Researcher: An exposed strand offers backbone groups that need hydrogen-bond partners, while the helix beside it mixes acidic and greasy side chains. How does a nanobody satisfy both on this GIY-YIG domain-containing protein?

Target: MRNKRDTYVYELFDSRKIVYIGITDDLERREQEHLGEGKKFTSIRTMSPKLTKESALEREDERISQYQKGHNGRTPKYNKK

Starting nanobody: QVQLVETGGGLVQAGGSLRLSCAASGNISNIIETGWFRQAPGKQRELVAAITSDGEIKYADSVKGRFTISRDNTKGSVYLQMNSLKPEDTAVYYCAASVKGRGNLLVRYWGRGTQVTVSS

Predicted starting complex, target first:
Amino acid sequence: MRNKRDTYVYELFDSRKIVYIGITDDLERREQEHLGEGKKFTSIRTMSPKLTKESALEREDERISQYQKGHNGRTPKYNKK
Amino acid sequence: QVQLVETGGGLVQAGGSLRLSCAASGNISNIIETGWFRQAPGKQRELVAAITSDGEIKYADSVKGRFTISRDNTKGSVYLQMNSLKPEDTAVYYCAASVKGRGNLLVRYWGRGTQVTVSS
Repeated sequence: MRNKRDTYVYELFDSRKIVYIGITDDLERREQEHLGEGKKFTSIRTMSPKLTKESALEREDERISQYQKGHNGRTPKYNKK
Repeated sequence: QVQLVETGGGLVQAGGSLRLSCAASGNISNIIETGWFRQAPGKQRELVAAITSDGEIKYADSVKGRFTISRDNTKGSVYLQMNSLKPEDTAVYYCAASVKGRGNLLVRYWGRGTQVTVSS
């Protein structure tokens, strides 16, 4: 299963602001979890085609690092530090 | 970006009717599906009804025969006619729109919601 391409990199937005960067193999379930946790967002968007989990993790790290470069090292609002 | 605004919620007696409207604005030409979801206190948000750009319609079993979804293709507005309302229909109702972008990218937008309260 490690070579299966079933994983999206995705982001949650509050209007035009990124509030979460993550990966998932089930976008609808993950969105439900975020809503159930009380996160405030106006959209969810995939930021990649389906990738292997390993590739998605690498791209997730790259996306978080890119965000941090533009935000004094801070992660998005709902990501853990 | 797509913005969604729900209207038409309110307080109604059991057996009554309400009509919800979802107005979409922004880059609406790429919407492939618009739907209504609802969330009661302490419950997960659930699909109520959806309509695709091709006109395919889906309903949750709990609302079949009582609720009707429709779309005004000219305005891009989507409506939910709710008849024979029951107290268990009480929830915040959300409009959602799905967009398919280049490279199989998927986007879903949410409105702020409108409260529907059905009293016995």

Modeller: The starting design lays its CDR3 loop along target strand residues T42 to T46, with backbone hydrogen bonds from binder L106, R108 and W110. R108 and W110 also reach the target's helical E31. All structures and binding effects here are predictions, not laboratory measurements. Numbering is sequential along each chain, and each variant is compared with the parent, the best design so far.

Researcher: Any binding penalty from L105→A + L106→T in CDR3?

Modeller: Yes, a predicted penalty. Binder L105 rests against target T46 and S48, whereas alanine only grazes the strand. Threonine keeps the hydrogen bonds to T46 and adds contact with target L27. Lost nonpolar contact at 105 may be the cost, but the two changes aren't separated.

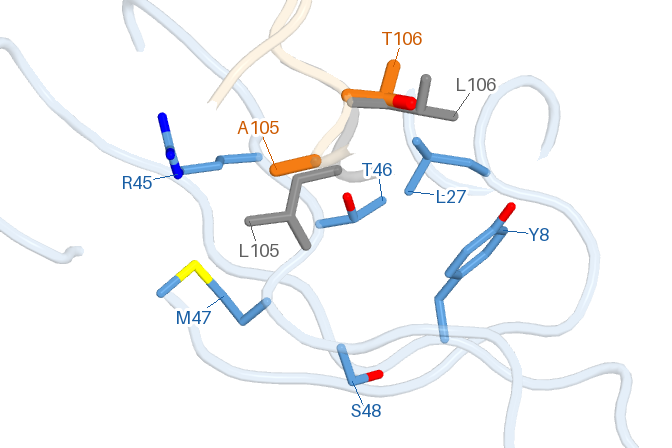
L105→A + L106→T near target L27, T46 and S48, with old side chains gray, new ones orange and target residues blue. Only one of the repeated predictions is pictured each time, with dashes for its possible hydrogen bonds; the discussion ignores those that don't recur across predictions.

Researcher: Can I order R108→P without worrying about losing binding?

Modeller: No, predicted binding drops sharply. The arginine forms salt bridges with target E28 and E31 and pairs its backbone with target I44. Proline has neither the charge nor a backbone NH, which may explain why the variant can't be placed reliably.

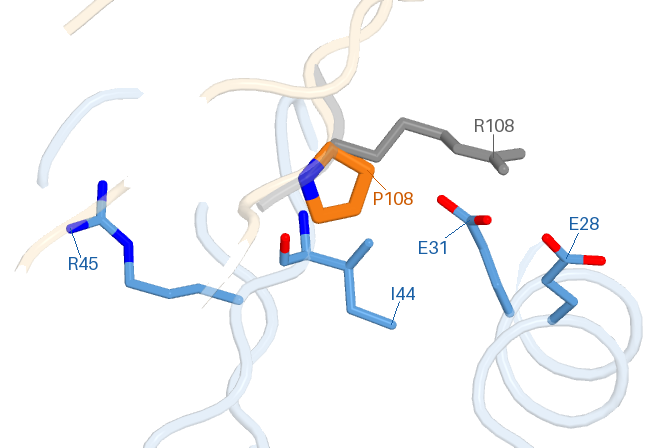
R108→P laid onto the parent's pose, near target E28, E31 and I44.

Researcher: Suppose someone swapped in L106→P. Would that be an upgrade for binding?

Modeller: Yes, a predicted upgrade, and it becomes the parent. Proline keeps leucine's hydrogen bonds to target T46 and adds close contact with L27 and T46. Its carbonyl can still accept hydrogen bonds, and its ring plausibly steadies the loop while covering nonpolar surface.

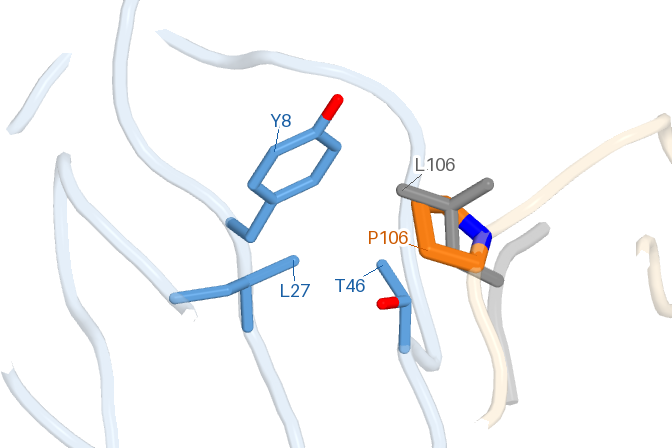
L106→P beside target Y8, L27 and T46.

Researcher: Is complex formation favoured or disfavoured by L105→G?

Modeller: Disfavoured, in the prediction. Glycine makes a backbone hydrogen bond to target T46 but gives up leucine's contact with T46 and S48. The bond apparently doesn't repay the missing side chain and the added flexibility.

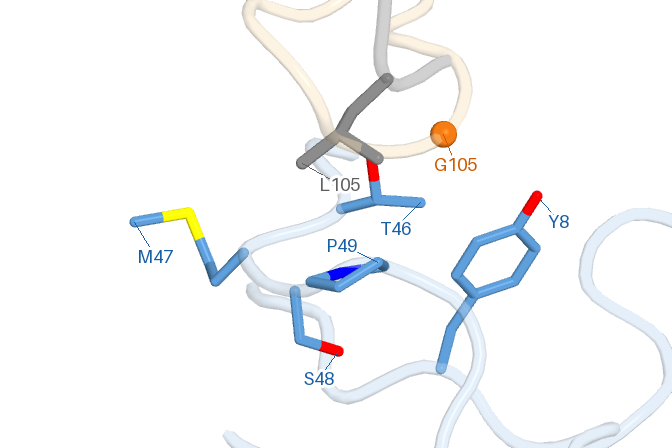
L105→G near target T46, S48 and P49.

Researcher: Is there a binding penalty from G103→Y + L105→G?

Modeller: Yes, a penalty is expected. Binder G103, in CDR3, has no lasting target contact, while tyrosine lies against target M47, S48 and P49. But glycine at 105 only brushes target Y8 and T46, and binder Y109 loses its hydrogen bond to target R45. The added surface seems not to compensate.

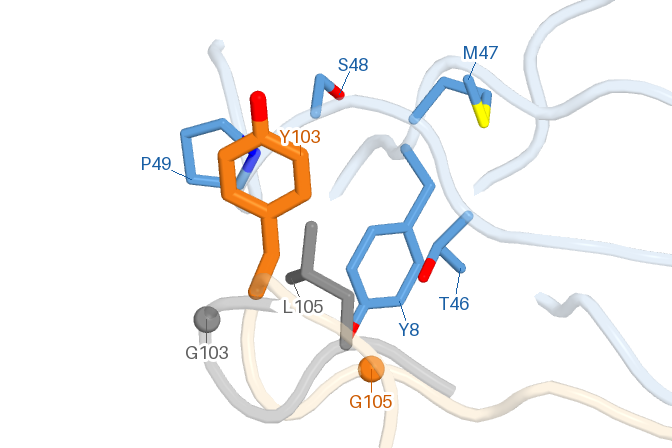
G103→Y + L105→G near target Y8, T46, M47, S48 and P49.

Researcher: Could I order G103→Y alone and keep binding?

Modeller: No, predicted binding falls steeply. Tyrosine meets target S48 and P49 where glycine meets nothing, so the contacts don't explain the loss.

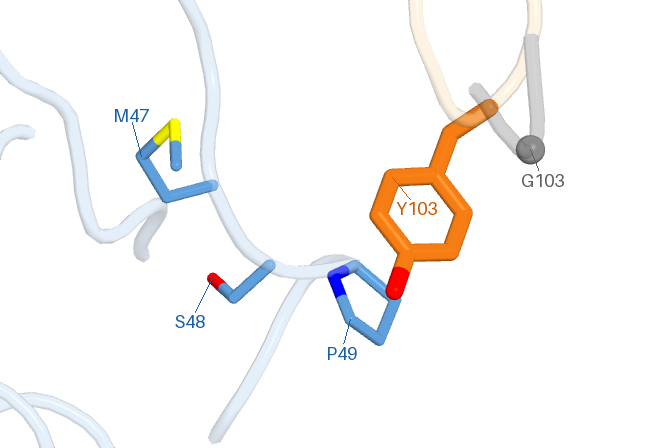
G103→Y near target M47, S48 and P49.

Researcher: Would N30→S + G103→Y be an upgrade?

Modeller: No, a large predicted downgrade. Binder position 30, in CDR1, makes no steady target contact with either side chain, and this time neither does the tyrosine. The result resembles G103→Y alone, with no sign of rescue by serine.

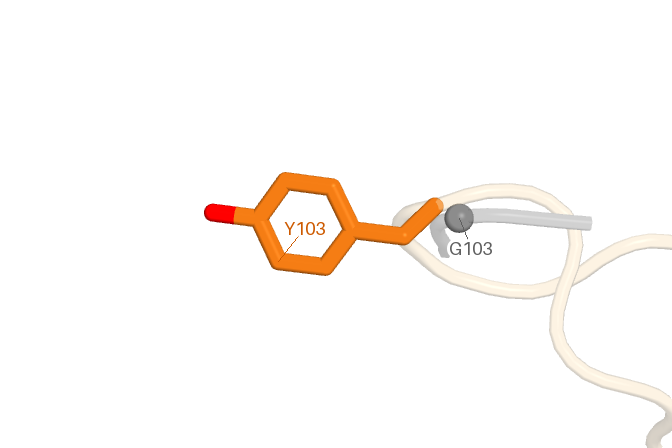
G103→Y in the N30→S + G103→Y variant, with no target residue close enough to be drawn.

Researcher: Does V107→E + R108→M favour or disfavour the complex?

Modeller: It is strongly disfavoured in the model, with no dependable binding geometry. In the parent, V107 leans on target R45 and R108 forms a salt bridge with target E31. Glutamate might seem a partner for R45, but methionine can't keep that bridge, and together they make the loop more negative near an acidic helix. Either change could be responsible.

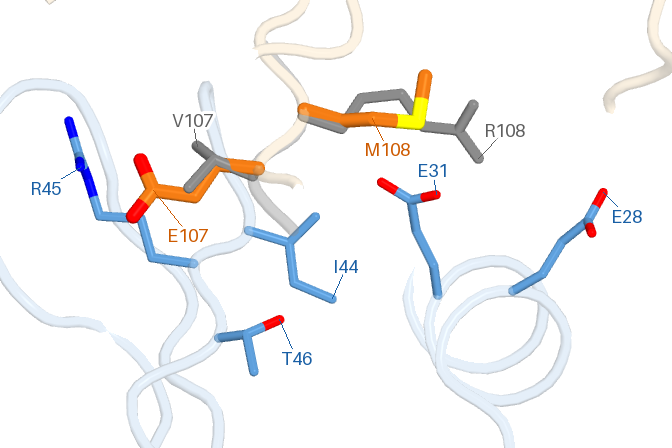
V107→E + R108→M laid onto the parent's pose, near target E28, E31, I44 and R45.

Researcher: Any binding cost to L105→Y + Y109→S?

Modeller: Yes, a heavy predicted cost, and the complex is left uncertain. Binder Y109 covers target S43 and hydrogen-bonds to target R45, a reach serine probably can't match. Tyrosine at 105 also puts a bulkier ring where leucine meets target T46 and S48. The blame can't be divided.

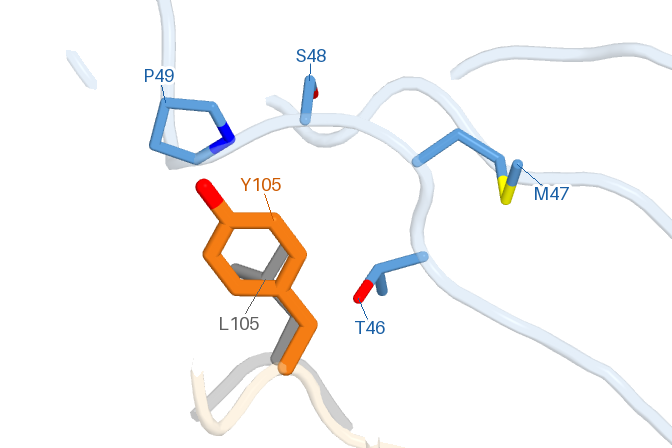
L105→Y, from the L105→Y + Y109→S variant, near target T46, M47, S48 and P49.

Researcher: Can I order P106→S without risking binding?

Modeller: No, binding is expected to drop. Serine keeps the hydrogen bonds to target T46 but loses proline's snug contact with L27 and T46, and binder Y109 no longer bonds to target R45. This suggests that the ring contributes something beyond backbone pairing.

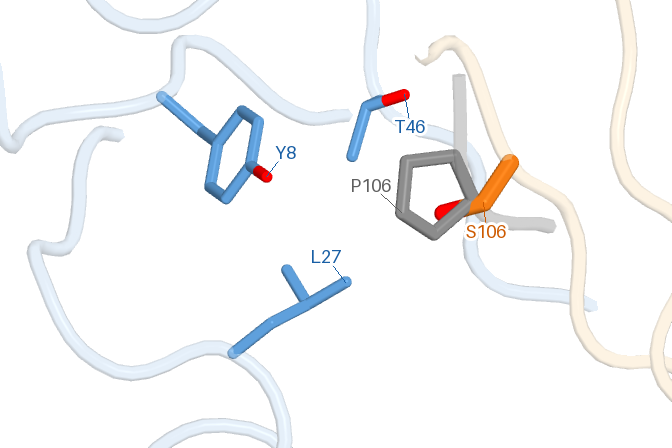
P106→S beside target Y8, L27 and T46.

Researcher: Suppose someone swapped in L105→F + R108→Q. An upgrade?

Modeller: No, a large predicted downgrade, with no trustworthy placement. Glutamine can hydrogen-bond but can't replace arginine's salt bridge to target E31, and phenylalanine adds bulk by target T46 and S48. Losing the charge fits the other results at 108, though phenylalanine may contribute.

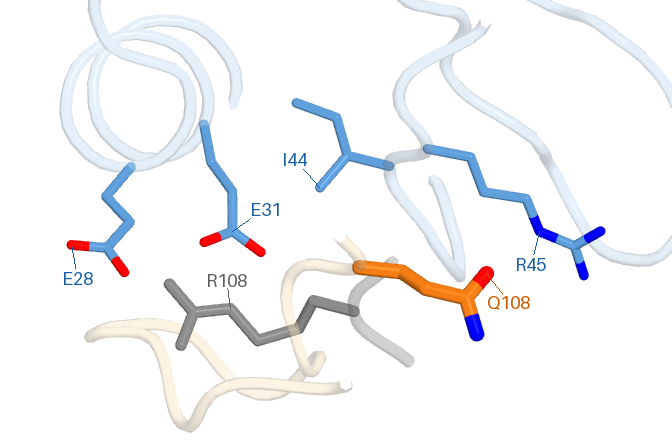
R108→Q, from the L105→F + R108→Q variant, near target E28, E31, I44 and R45.

Researcher: Is complex formation favoured or disfavoured by G103→Y + V107→G?

Modeller: Strongly favoured in the prediction, and this is the new parent. Y103 has no steady target contact, and G107 only skims target I44 and R45, where valine rested on R45. Binder P106 gains target Y8, and binder Y109 now lies against target R45 instead of hydrogen-bonding to it. The binder's own framework R45 loses its bond to target Q32.

G103→Y alone is strongly unfavourable in the model, so V107→G appears decisive, perhaps letting the loop settle differently. Without a glycine-only variant, whether the tyrosine helps here is unknown.

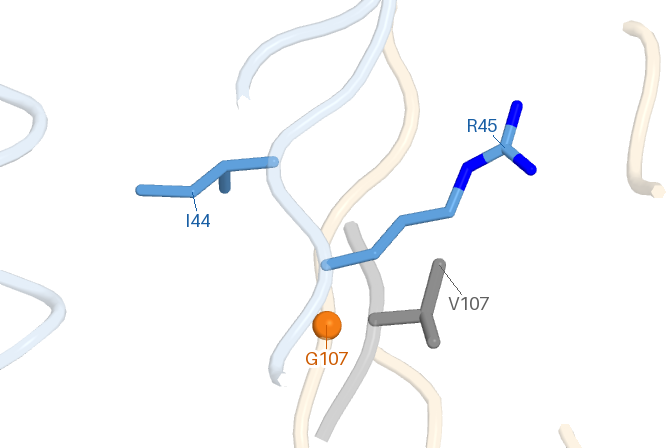
V107→G, from the G103→Y + V107→G variant, beside target I44 and R45.

Researcher: Any binding penalty from L105→P?

Modeller: None predicted, and no bonus either, so the parent stays. L105 now only lightly meets target T46, S48 and P49. Proline sits against target Y8, L27 and T46 and hydrogen-bonds to T46 through its backbone. Binder Y103 gains target T46 and M47, and the framework bond to target Q32 returns. However, binder P106 loses Y8, L27 and its backbone pairing with T46. One proline seems largely to take over the other's job.

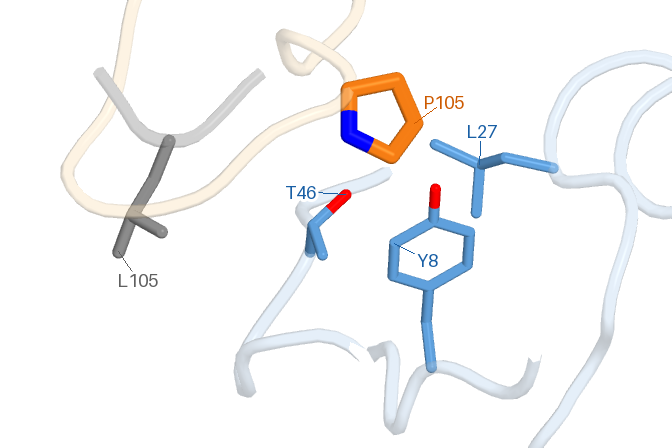
L105→P near target Y8, L27 and T46, with the parent laid onto the new pose.

Researcher: Can I order E56→G + P106→L without losing binding?

Modeller: No, predicted binding drops sharply, and the variant finds no convincing position. Binder E56, in CDR2, has no steady target contact, while P106 nestles against target Y8, L27 and T46. Losing the ring is the likelier cause, given the earlier preference for proline over leucine, but an indirect effect of glycine remains possible.

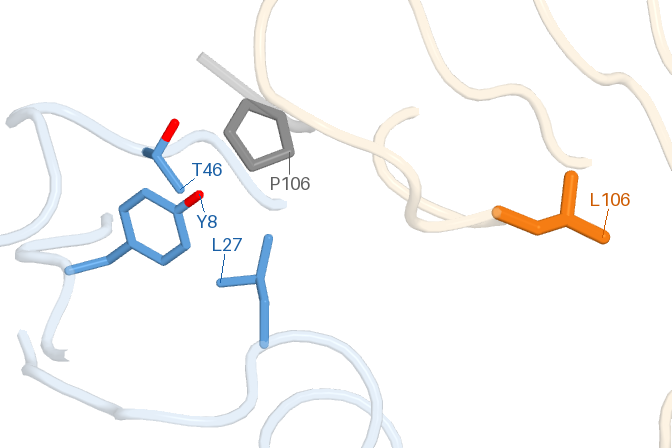
P106→L, from the E56→G + P106→L variant, laid onto the parent's pose near target Y8, L27 and T46.

Researcher: Would swapping in L105→D + P106→E be an upgrade?

Modeller: No, a major predicted downgrade, with no reliable complex. Two carboxylates replace nonpolar side chains, one of them the ring against target Y8 and L27. Stripping water from these charges is probably costly, and target E28 and E31 may repel them.

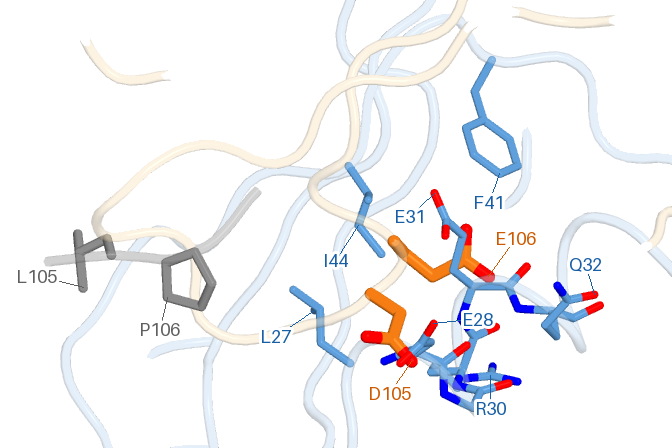
L105→D + P106→E laid onto the parent's pose, with target L27, E28, E31 and F41 among the residues drawn.

Researcher: Is the complex favoured or disfavoured by L105→V?

Modeller: Disfavoured, by prediction. Valine makes firmer contact with target T46 than leucine, which only grazes T46, S48 and P49, so contacts alone don't explain it. Branching next to the backbone may suit this loop poorly.

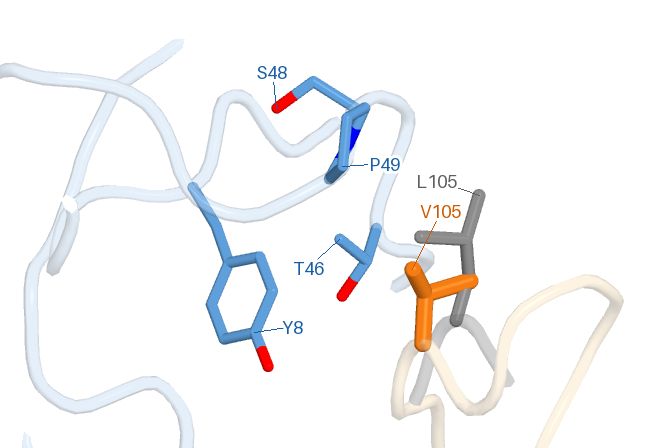
L105→V near target Y8, T46, S48 and P49.

Researcher: Which design comes out best?

Modeller: The one carrying G103→Y + L106→P + V107→G. It has a confidently modelled interface and far better predicted binding than the start.

Final nanobody: QVQLVETGGGLVQAGGSLRLSCAASGNISNIIETGWFRQAPGKQRELVAAITSDGEIKYADSVKGRFTISRDNTKGSVYLQMNSLKPEDTAVYYCAASVKGRYNLPGRYWGRGTQVTVSS

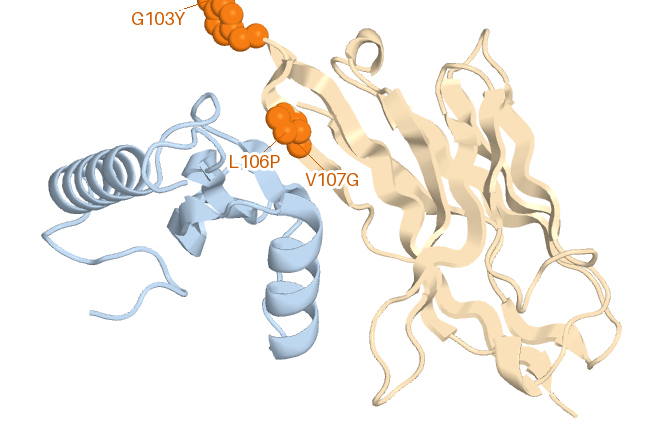
The final complex, with the target pale blue, the binder pale orange and side chains that differ from the start as orange spheres.

Researcher: So what does this target want from a binder?

Modeller: The predictions favour backbone pairing along its strand: binder P106 with target T46, R108 with I44, and W110 with T42. They favour proline at 106 against target Y8 and L27, and arginine at 108 for target E31. The best design also keeps Y109 over target S43 and R45, W110 hydrogen-bonded to E31, and framework R45 against target L35, though none of these is changed in isolation.

Glycine at 107 is favoured together with tyrosine at 103, and leucine or proline suits 105. The predictions argue against that tyrosine while 107 is valine, glycine or valine at 105, an acidic pair at 105 and 106, and giving up either the ring at 106 or the charge at 108.